# Substitutions in a nanobody designed against a putative pre-16S rRNA nuclease

Target, a putative pre-16S rRNA nuclease from Gammaproteobacteria: MIVIGLDFGLKHLGVSVGDTHSCVANPVGSIYSKSNNFFVKLDAIIRQWCPALIVIGMPLNADGTKQPLSGLVTQFGNQCKERYNLNIEYVDERWTTVEAKAQLFAEGGVKKLDKSLIDAASAQIILQQWFDINSRKS

Starting nanobody: QVQLVESGGGLVQAGGSLRLSCAASGFRARYANMYWYRQAPGKEREWVAAISGRRGGTEYADSVKGRFTISRDNAKNTVYLQMNSLKPEDTAVYYCYVFVNTGYWGQGTQVTVSA

Predicted structure:
């Protein structure tokens, strides 16, 4: 089944895609919205990929408690659930941005440290974390 | 069902050592970020240490740096907290925590450090 991974921010939404057969996440891109309304462009992505599940990164403090942004992430996830009739799952996104920057730097140095590429790579790492935790090998 | 079970607590004299264990089930702990917290009587629960699931990187609260070490045994699906040079102020119930879709806490294990 197809799974979409999301890195939610106030003005940017990182997007990734993968499937449960390969368990490999790929970056798709980043959606910008000054108003924090990503749904026009996200609708098109959902129509294109027809996912069975959406996975969203959950920003947590070092102490494991939720940040103020965590409430907005939960609200966005509930909006996605209602709009698309899809299950929503959350992943601990601690260290995700650090890993995304390191991955991009290894690929092409400082030229790769663009906000749009970082957002997409962060969403990729979020989805890959979900695959790694939830991959079933009976 | 996700479950965390802490063990290894006990009574120890100041300067002593203990090793806590957090046995995980219902998810693959090798890939999850795992956390240790503690709560002293009458105080709020506070973070102690964290270990990254994918990279094994670790972080510690300032009060325990250099004395405590978080580690993981993936074959046993278990996370450890090695506590050295224990002080009376380390006396607390110690909890394991993970966020896998939602947050899960263990029931805790008591550590008591006598002067």
């Amino acid at each position: 089944m197809i799974v979409i991974g999301l890195d939610f921010g106030l003005k940017h939404l990182g997007v990734s895609v993968g499937d449960t057969h390969s368990c490999v996440a790929n970056p798709v891109g980043s959606i910008y919205s000054k108003s924090n309304n990503f749904f026009v462009k996200l609708d098109a992505i959902i129509r294109q990929w027809c996912p069975a599940l959406i996975v969203i990164g959950m920003p947590l403090n070092a102490d494991g408690t939720k940040q103020p942004l965590s409430g907005l992430v939960t609200q966005f996830g509930n909006q996605c659930k209602e709009r698309y009739n899809l299950n929503i799952e959350y992943v601990d996104e601690r260290w995700t941005t650090v890993e995304a920057k390191a991955q991009l730097f290894a690929e092409g140095g400082v030229k790769k440290l663009d906000k749009s590429l970082i957002d997409a790579a962060s969403a990729q790492i979020i989805l890959q974390q979900w695959f790694d935790i939830n991959s079933r090998k009976s | 069902q996700v479950q965390l079970v802490e063990s290894g607590g006990g009574l120890v004299q100041a300067g002593g050592s203990l090793r806590l264990s957090c046995a995980a089930s219902g998810f693959r702990a090798r890939y999850a970020n795992m956390y240790w917290y503690r709560q002293a009587p009458g105080k709020e629960r506070e973070w102690v240490a964290a270990i990254s699931g994918r990279r094994g990187g670790t972080e510690y609260a300032d009060s325990v740096k250099g004395r405590f070490t978080i580690s993981r045994d993936n074959a046993k699906n278990t996370v450890y907290l090695q506590m050295n040079s224990l002080k009376p102020e380390d006396t607390a119930v110690y909890y394991c925590y993970v966020f896998v879709n939602t947050g899960y806490w263990g029931q805790g294990t008591q550590v008591t450090v006598s002067a």

Residues are numbered sequentially along each chain, not by an antibody convention. The site on the target includes strand residues Met58 and Ile88 to Asp92, loops bearing Leu60 to Gly64, Arg94 and Trp95, and helical residues such as Glu99, Gln129, Asp132 and Ile133. It mixes charged groups, hydrophobic side chains and accessible backbone.

The starting nanobody uses all three of its binding loops, or CDRs. In CDR1, Asn33 and Tyr35 hydrogen-bond to target Asp92. CDR2 lies against target Trp95 and makes salt bridges nearby, while CDR3 meets the strands. Framework residues Tyr37 and Trp47 reach the target loop around Asp63.

Each round makes one substitution in the baseline, the best design so far. All structures and outcomes described here are predictions from models and have not been checked by experiment.

## Round 1: Y97L

With Y97L in CDR3, the design ranks far lower, and the starting nanobody remains the baseline. Tyr97 has no stable contact with the target, and leucine only grazes target Gly64. The contacts do not explain the loss, although the tyrosine may support the nanobody's own structure.

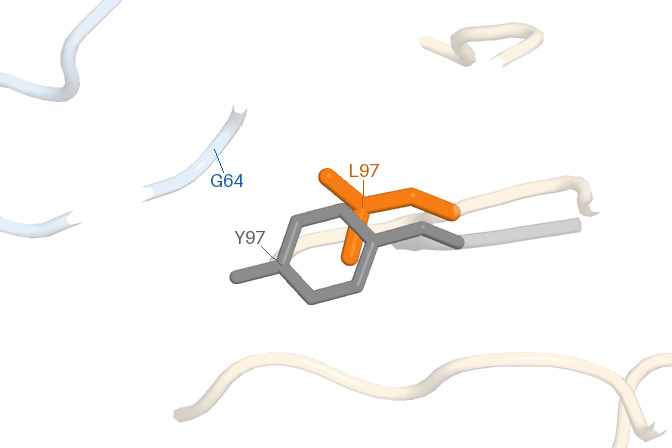
Y97L near target Gly64, with the old side chain in gray, the new one in orange and the target in blue. Only one of the repeated predictions is pictured each time, with dashes for its possible hydrogen bonds; the text counts only contacts that most of the models share.

## Round 2: G57R

G57R in CDR2 improves the modelled interface and enters the baseline. Glycine scarcely reaches target Trp95, whereas arginine rests against it. Covering more of the tryptophan probably supplies the gain, even though nanobody Tyr31 and Arg54 lose their contacts with target Gln129.

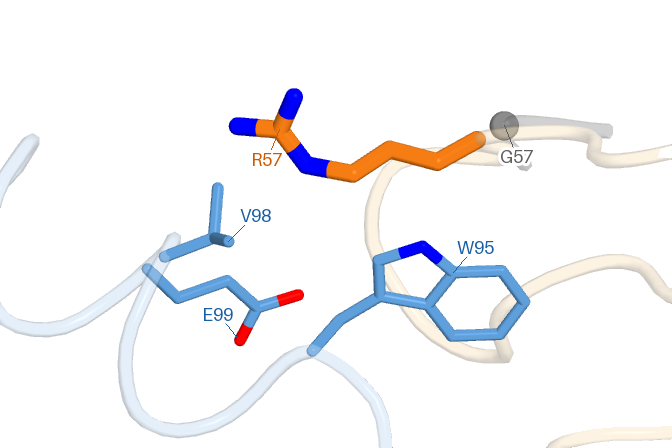
G57R beside target Trp95, Val98 and Glu99.

## Round 3: R57I

R57I leaves the ranking about the same, so Arg57 stays. Isoleucine also lies against target Trp95, and nanobody Tyr37 gains a hydrogen bond to the backbone of target Asp63. That such different side chains serve about equally suggests that packing matters more than charge at position 57.

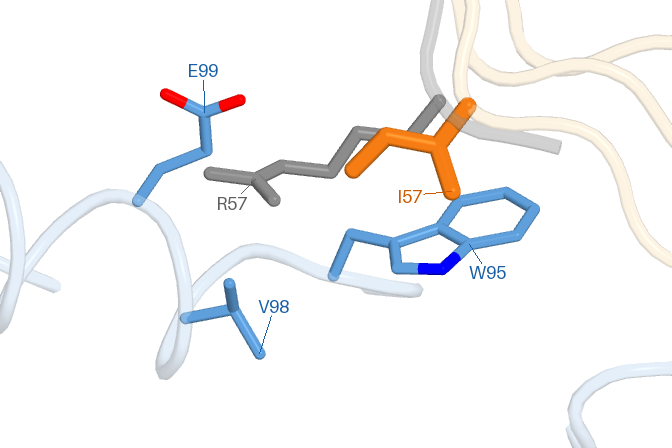
R57I beside target Trp95, Val98 and Glu99.

## Round 4: N101L

The CDR3 variant N101L is predicted to bind far worse than the baseline and is discarded. Asn101 touches target Glu89 and hydrogen-bonds to the backbone of target Tyr90 through both its backbone and its side chain. The leucine variant cannot be placed reliably, so its contacts are unknown. Asparagine's polar amide plausibly helps fasten CDR3 to the strand.

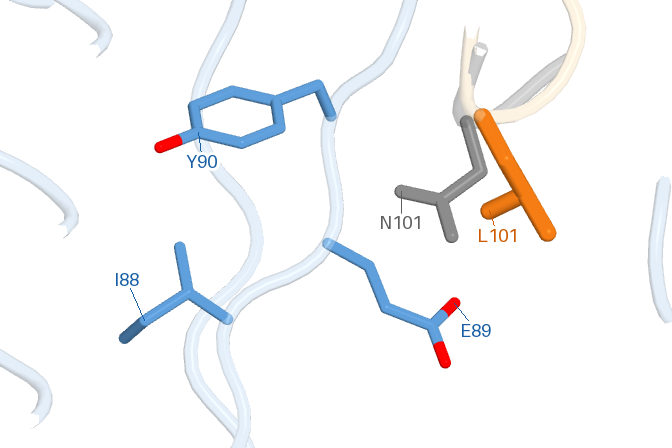
N101L with target Ile88, Glu89 and Tyr90.

## Round 5: Y35E

After Y35E in CDR1, the modelled interface deteriorates sharply, and Tyr35 is retained. The tyrosine hydrogen-bonds to target Asp92 and lies against both it and Arg94. Glutamate forms a salt bridge with Arg94 but brings negative charge close to Asp92. Nanobody Glu59 also loses its bridge to target Arg94 and its hydrogen bond to Trp95, while nanobody Asn33 loses its bond to the Arg94 backbone. The new ion pair apparently cannot offset the repulsion and the disturbed network.

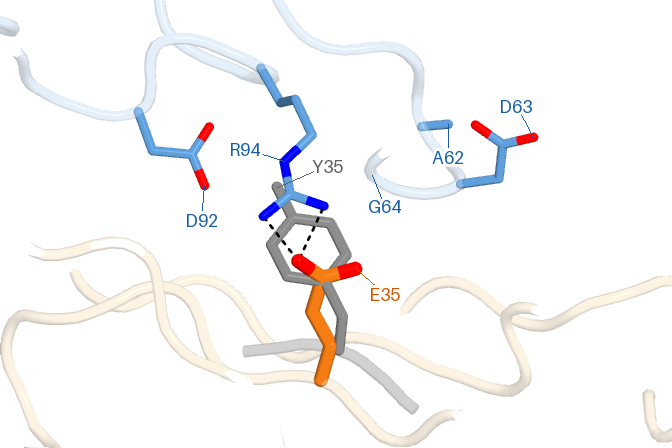
Y35E among target Ala62, Asp63, Gly64, Asp92 and Arg94.

## Round 6: V100I

V100I in CDR3 ranks higher and joins G57R in the baseline. Valine only brushes target Ile133, while isoleucine, larger by a methylene group, settles against it. The likely benefit is closer hydrophobic packing from a side chain that keeps valine's branching near the backbone.

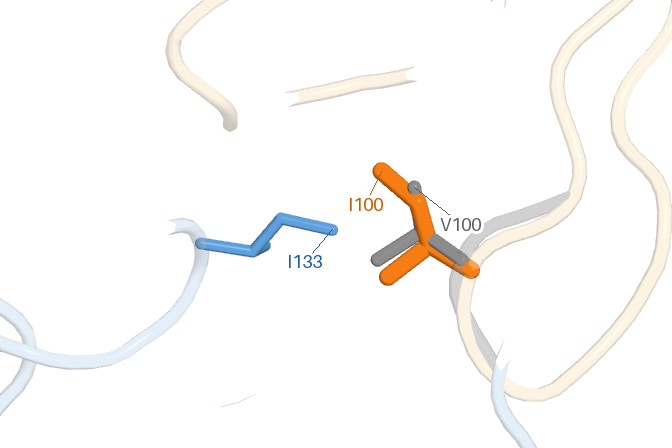
V100I next to target Ile133.

## Round 7: G26A

G26A in CDR1 makes little difference to predicted binding and is not carried forward. Glycine has a marginal contact with target Lys137, and alanine has no persistent partner. The position seems too peripheral for an added methyl group to matter.

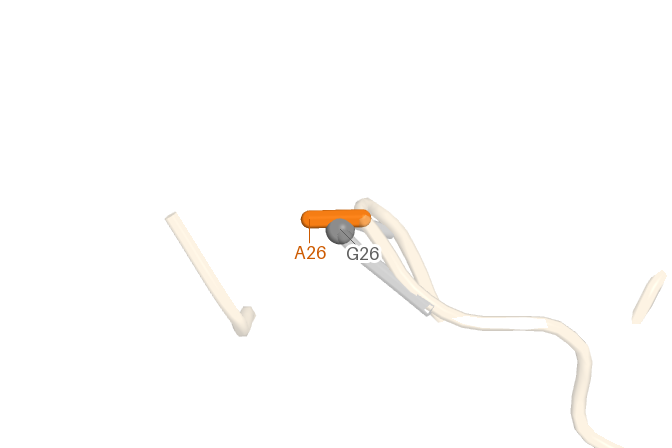
G26A, with no target residue near enough to be drawn.

## Round 8: E59F

The CDR2 substitution E59F ranks far below the baseline, which keeps Glu59. Glutamate makes a salt bridge with target Arg94 and both touches and hydrogen-bonds to target Trp95. Phenylalanine preserves only the packing, and nanobody Ala50 and Arg57 lose contact with Trp95, although nanobody Tyr35 gains a hydrogen bond to Arg94. The ring probably crowds its neighbours as well as removing a useful charge.

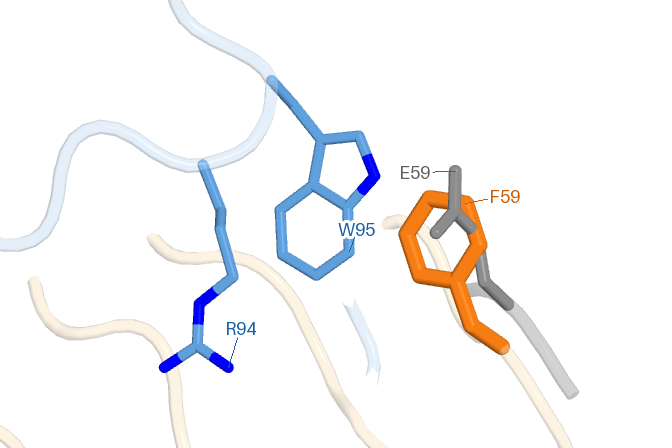
E59F facing target Arg94 and Trp95.

## Round 9: R28Q

With R28Q in CDR1, the ranking holds roughly steady and the baseline is unchanged. Arg28 hydrogen-bonds to the backbone of target Asp132 but lies against target Arg136, another positive charge. Glutamine merely skims target Arg136 and Lys137. The lost contacts and the relief from repulsion may cancel.

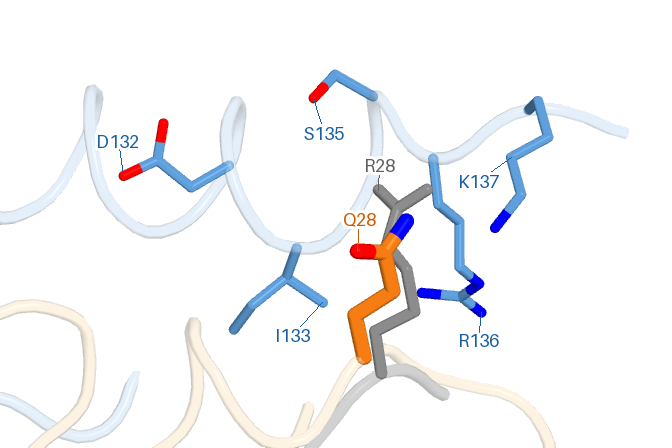
R28Q near target Asp132, Arg136 and Lys137.

## Round 10: E59L

E59L is predicted to bind worse and is set aside. Leucine stays against target Trp95 but can neither hydrogen-bond to it nor pair with target Arg94. Nanobody Tyr37 gains a bond to the backbone of target Asp63. Unlike phenylalanine, leucine leaves the neighbouring contacts with Trp95 intact, which may explain the smaller penalty.

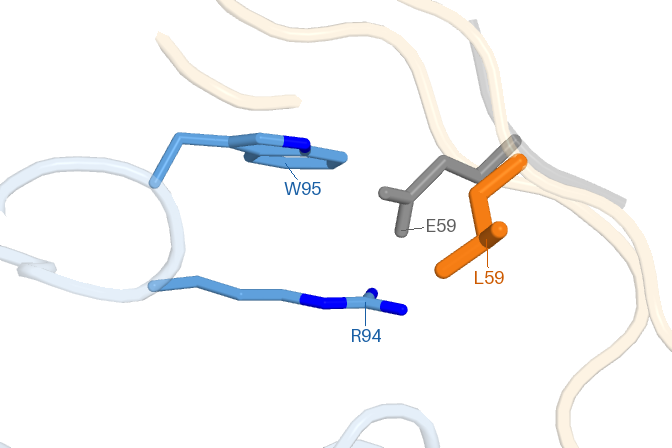
E59L facing target Arg94 and Trp95.

## Round 11: E59D

E59D ranks about level with the baseline, so Glu59 remains. The shorter aspartate keeps the salt bridge to target Arg94 but gives up the contacts with Trp95, while nanobody Arg57 gains contact with target Glu99. Together with the phenylalanine and leucine results, this points to negative charge as the main requirement at position 59.

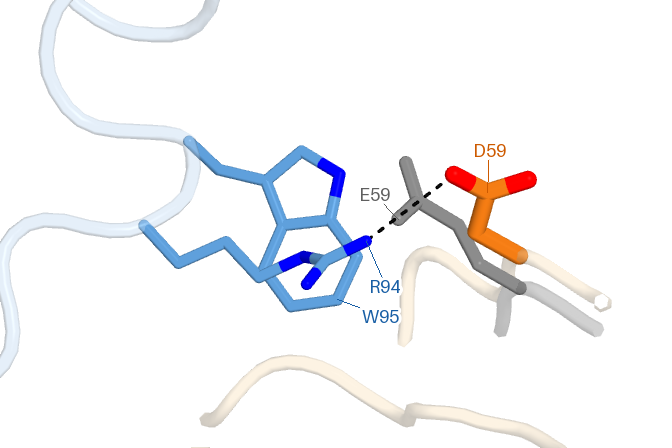
E59D facing target Arg94 and Trp95.

## Round 12: N33S

N33S in CDR1 makes the modelled interface deteriorate markedly and is dropped. Asn33 hydrogen-bonds to target Asp92 and fits against both Asp92 and Trp95. Serine offers only a hydrogen bond to Trp95, and nanobody Glu59 loses its own bond to that residue. Although polar, serine appears too short to reach the aspartate.

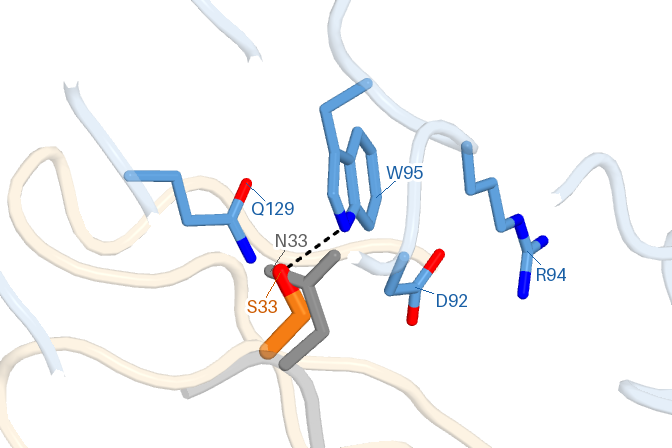
N33S among target Asp92, Arg94, Trp95 and Gln129.

## Round 13: N101K

The N101K design ranks lower, leaving Asn101 in the baseline. Lysine maintains contact with target Glu89 and adds a salt bridge to it, but the hydrogen bonds to the backbone of target Tyr90 disappear. An ion pair on a flexible side chain seems an incomplete replacement for bonds that align the loop with the strand.

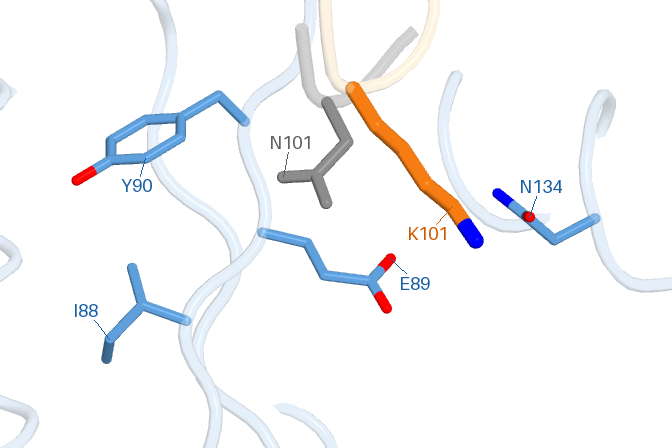
N101K with target Ile88, Glu89, Tyr90 and Asn134.

## Round 14: A29V

A29V in CDR1 leaves predicted binding essentially unchanged and is not adopted. Neither alanine nor valine makes a lasting contact with the target, so the added hydrophobic surface presumably has nothing to engage.

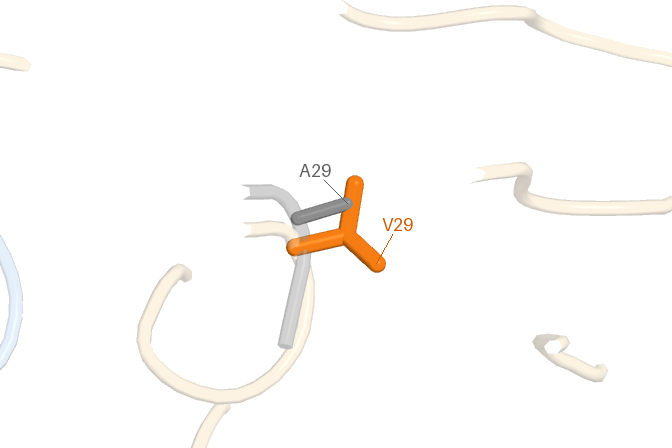
A29V, with no target residue near enough to be drawn.

## Round 15: R55K

R55K in CDR2 has little effect on the ranking, and the baseline keeps Arg55. Arginine and lysine both make only glancing contact with target Glu99. Exchanging one long, positive side chain for another probably changes little in so loose an interaction.

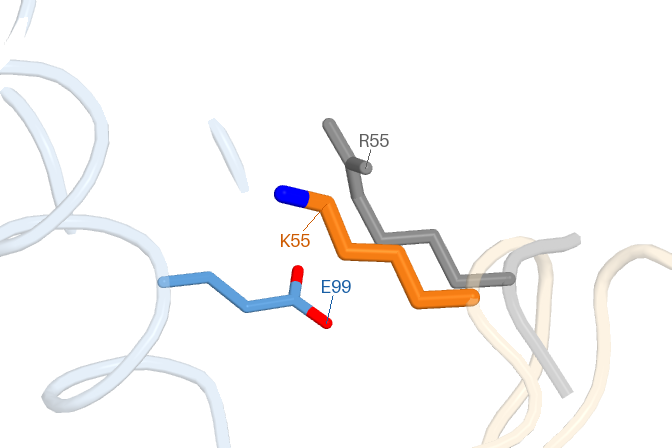
R55K near target Glu99.

## Round 16: N33F

With N33F, the nanobody is predicted to bind much worse, so Asn33 stays. Phenylalanine touches target Asp92 and Trp95 and extends to Gln129, but cannot hydrogen-bond to the aspartate. Nanobody Arg57 loses contact with target Trp95, and nanobody Glu59 loses its salt bridge and hydrogen bond. The serine and phenylalanine results together suggest that this position needs a hydrogen-bond donor of suitable size.

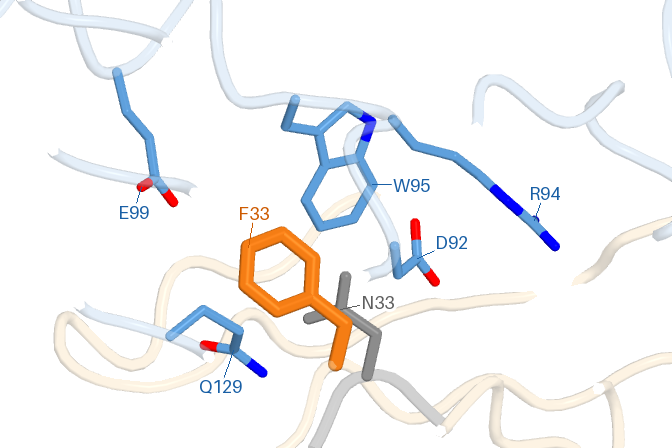
N33F among target Asp92, Arg94, Trp95, Glu99 and Gln129.

## Round 17: N101I

N101I ranks far lower than the baseline and is rejected. As with leucine, the model gives no dependable arrangement from which to read new contacts. Isoleucine lacks the amide that bonds to the backbone of target Tyr90, a loss common to every replacement tried here and a likely part of the penalty.

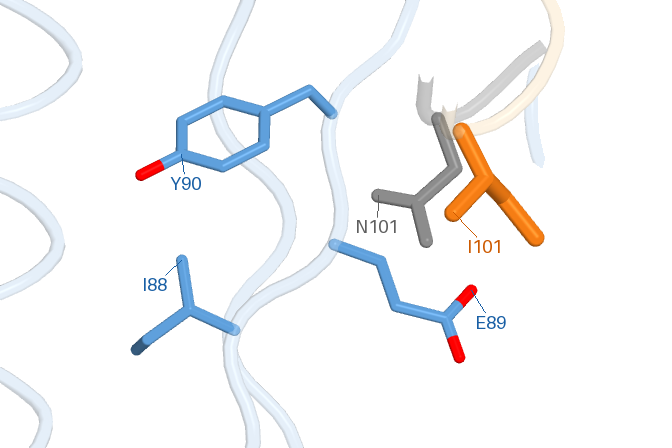
N101I with target Ile88, Glu89 and Tyr90.

## Round 18: F99V

Following F99V in CDR3, the modelled interface deteriorates severely, and Phe99 is kept. Its ring nestles among target Met58, Leu60, Tyr90, Val91 and Asp92, whereas valine hardly reaches Leu60 and Asp92. The smaller residue probably leaves this largely hydrophobic patch unfilled. A new hydrogen bond from nanobody Tyr37 to the backbone of target Asp63 does not compensate.

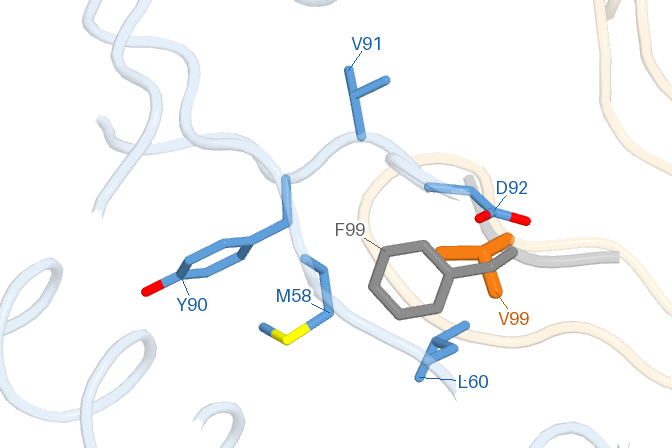
F99V among target Met58, Leu60, Tyr90, Val91 and Asp92.

## The final design: G57R and V100I

The best design carries G57R and V100I. It ranks higher than the starting nanobody, and its interface is predicted with confidence.

Final nanobody: QVQLVESGGGLVQAGGSLRLSCAASGFRARYANMYWYRQAPGKEREWVAAISGRRGRTEYADSVKGRFTISRDNAKNTVYLQMNSLKPEDTAVYYCYVFINTGYWGQGTQVTVSA

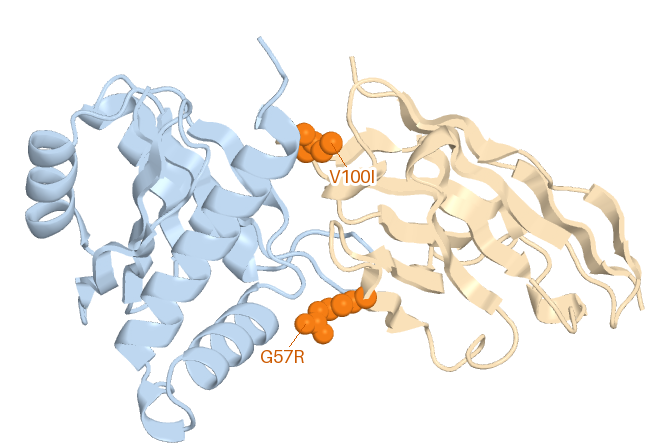
The final complex, with the target in pale blue, the nanobody in pale orange and the side chains from G57R and V100I as orange spheres.

## What this target wants from a binder

The predictions favor a closely fitted polar network around target Asp92, Arg94 and Trp95. On the nanobody, this means Asn33 and Tyr35 as hydrogen-bond donors to the aspartate, and glutamate or aspartate at position 59 to pair with the arginine. In CDR3, they favor the large ring of Phe99 on the hydrophobic patch and Asn101 against the backbone of target Tyr90. Nanobody Tyr97 is also worth preserving, despite lacking a stable target contact.

The modelled gains appear to come from extra packing beside this core: arginine or isoleucine at nanobody position 57 against target Trp95, and isoleucine at position 100 against target Ile133. Nanobody positions 26, 28, 29 and 55 tolerate the substitutions tried without benefiting.

The predictions argue against negative charge at nanobody position 35, a smaller or much bulkier residue at 33, hydrophobic replacements at 59 or 101, and a small side chain at 99. They also discourage trading established hydrogen bonds for a new salt bridge, which ranks lower at both 35 and 101.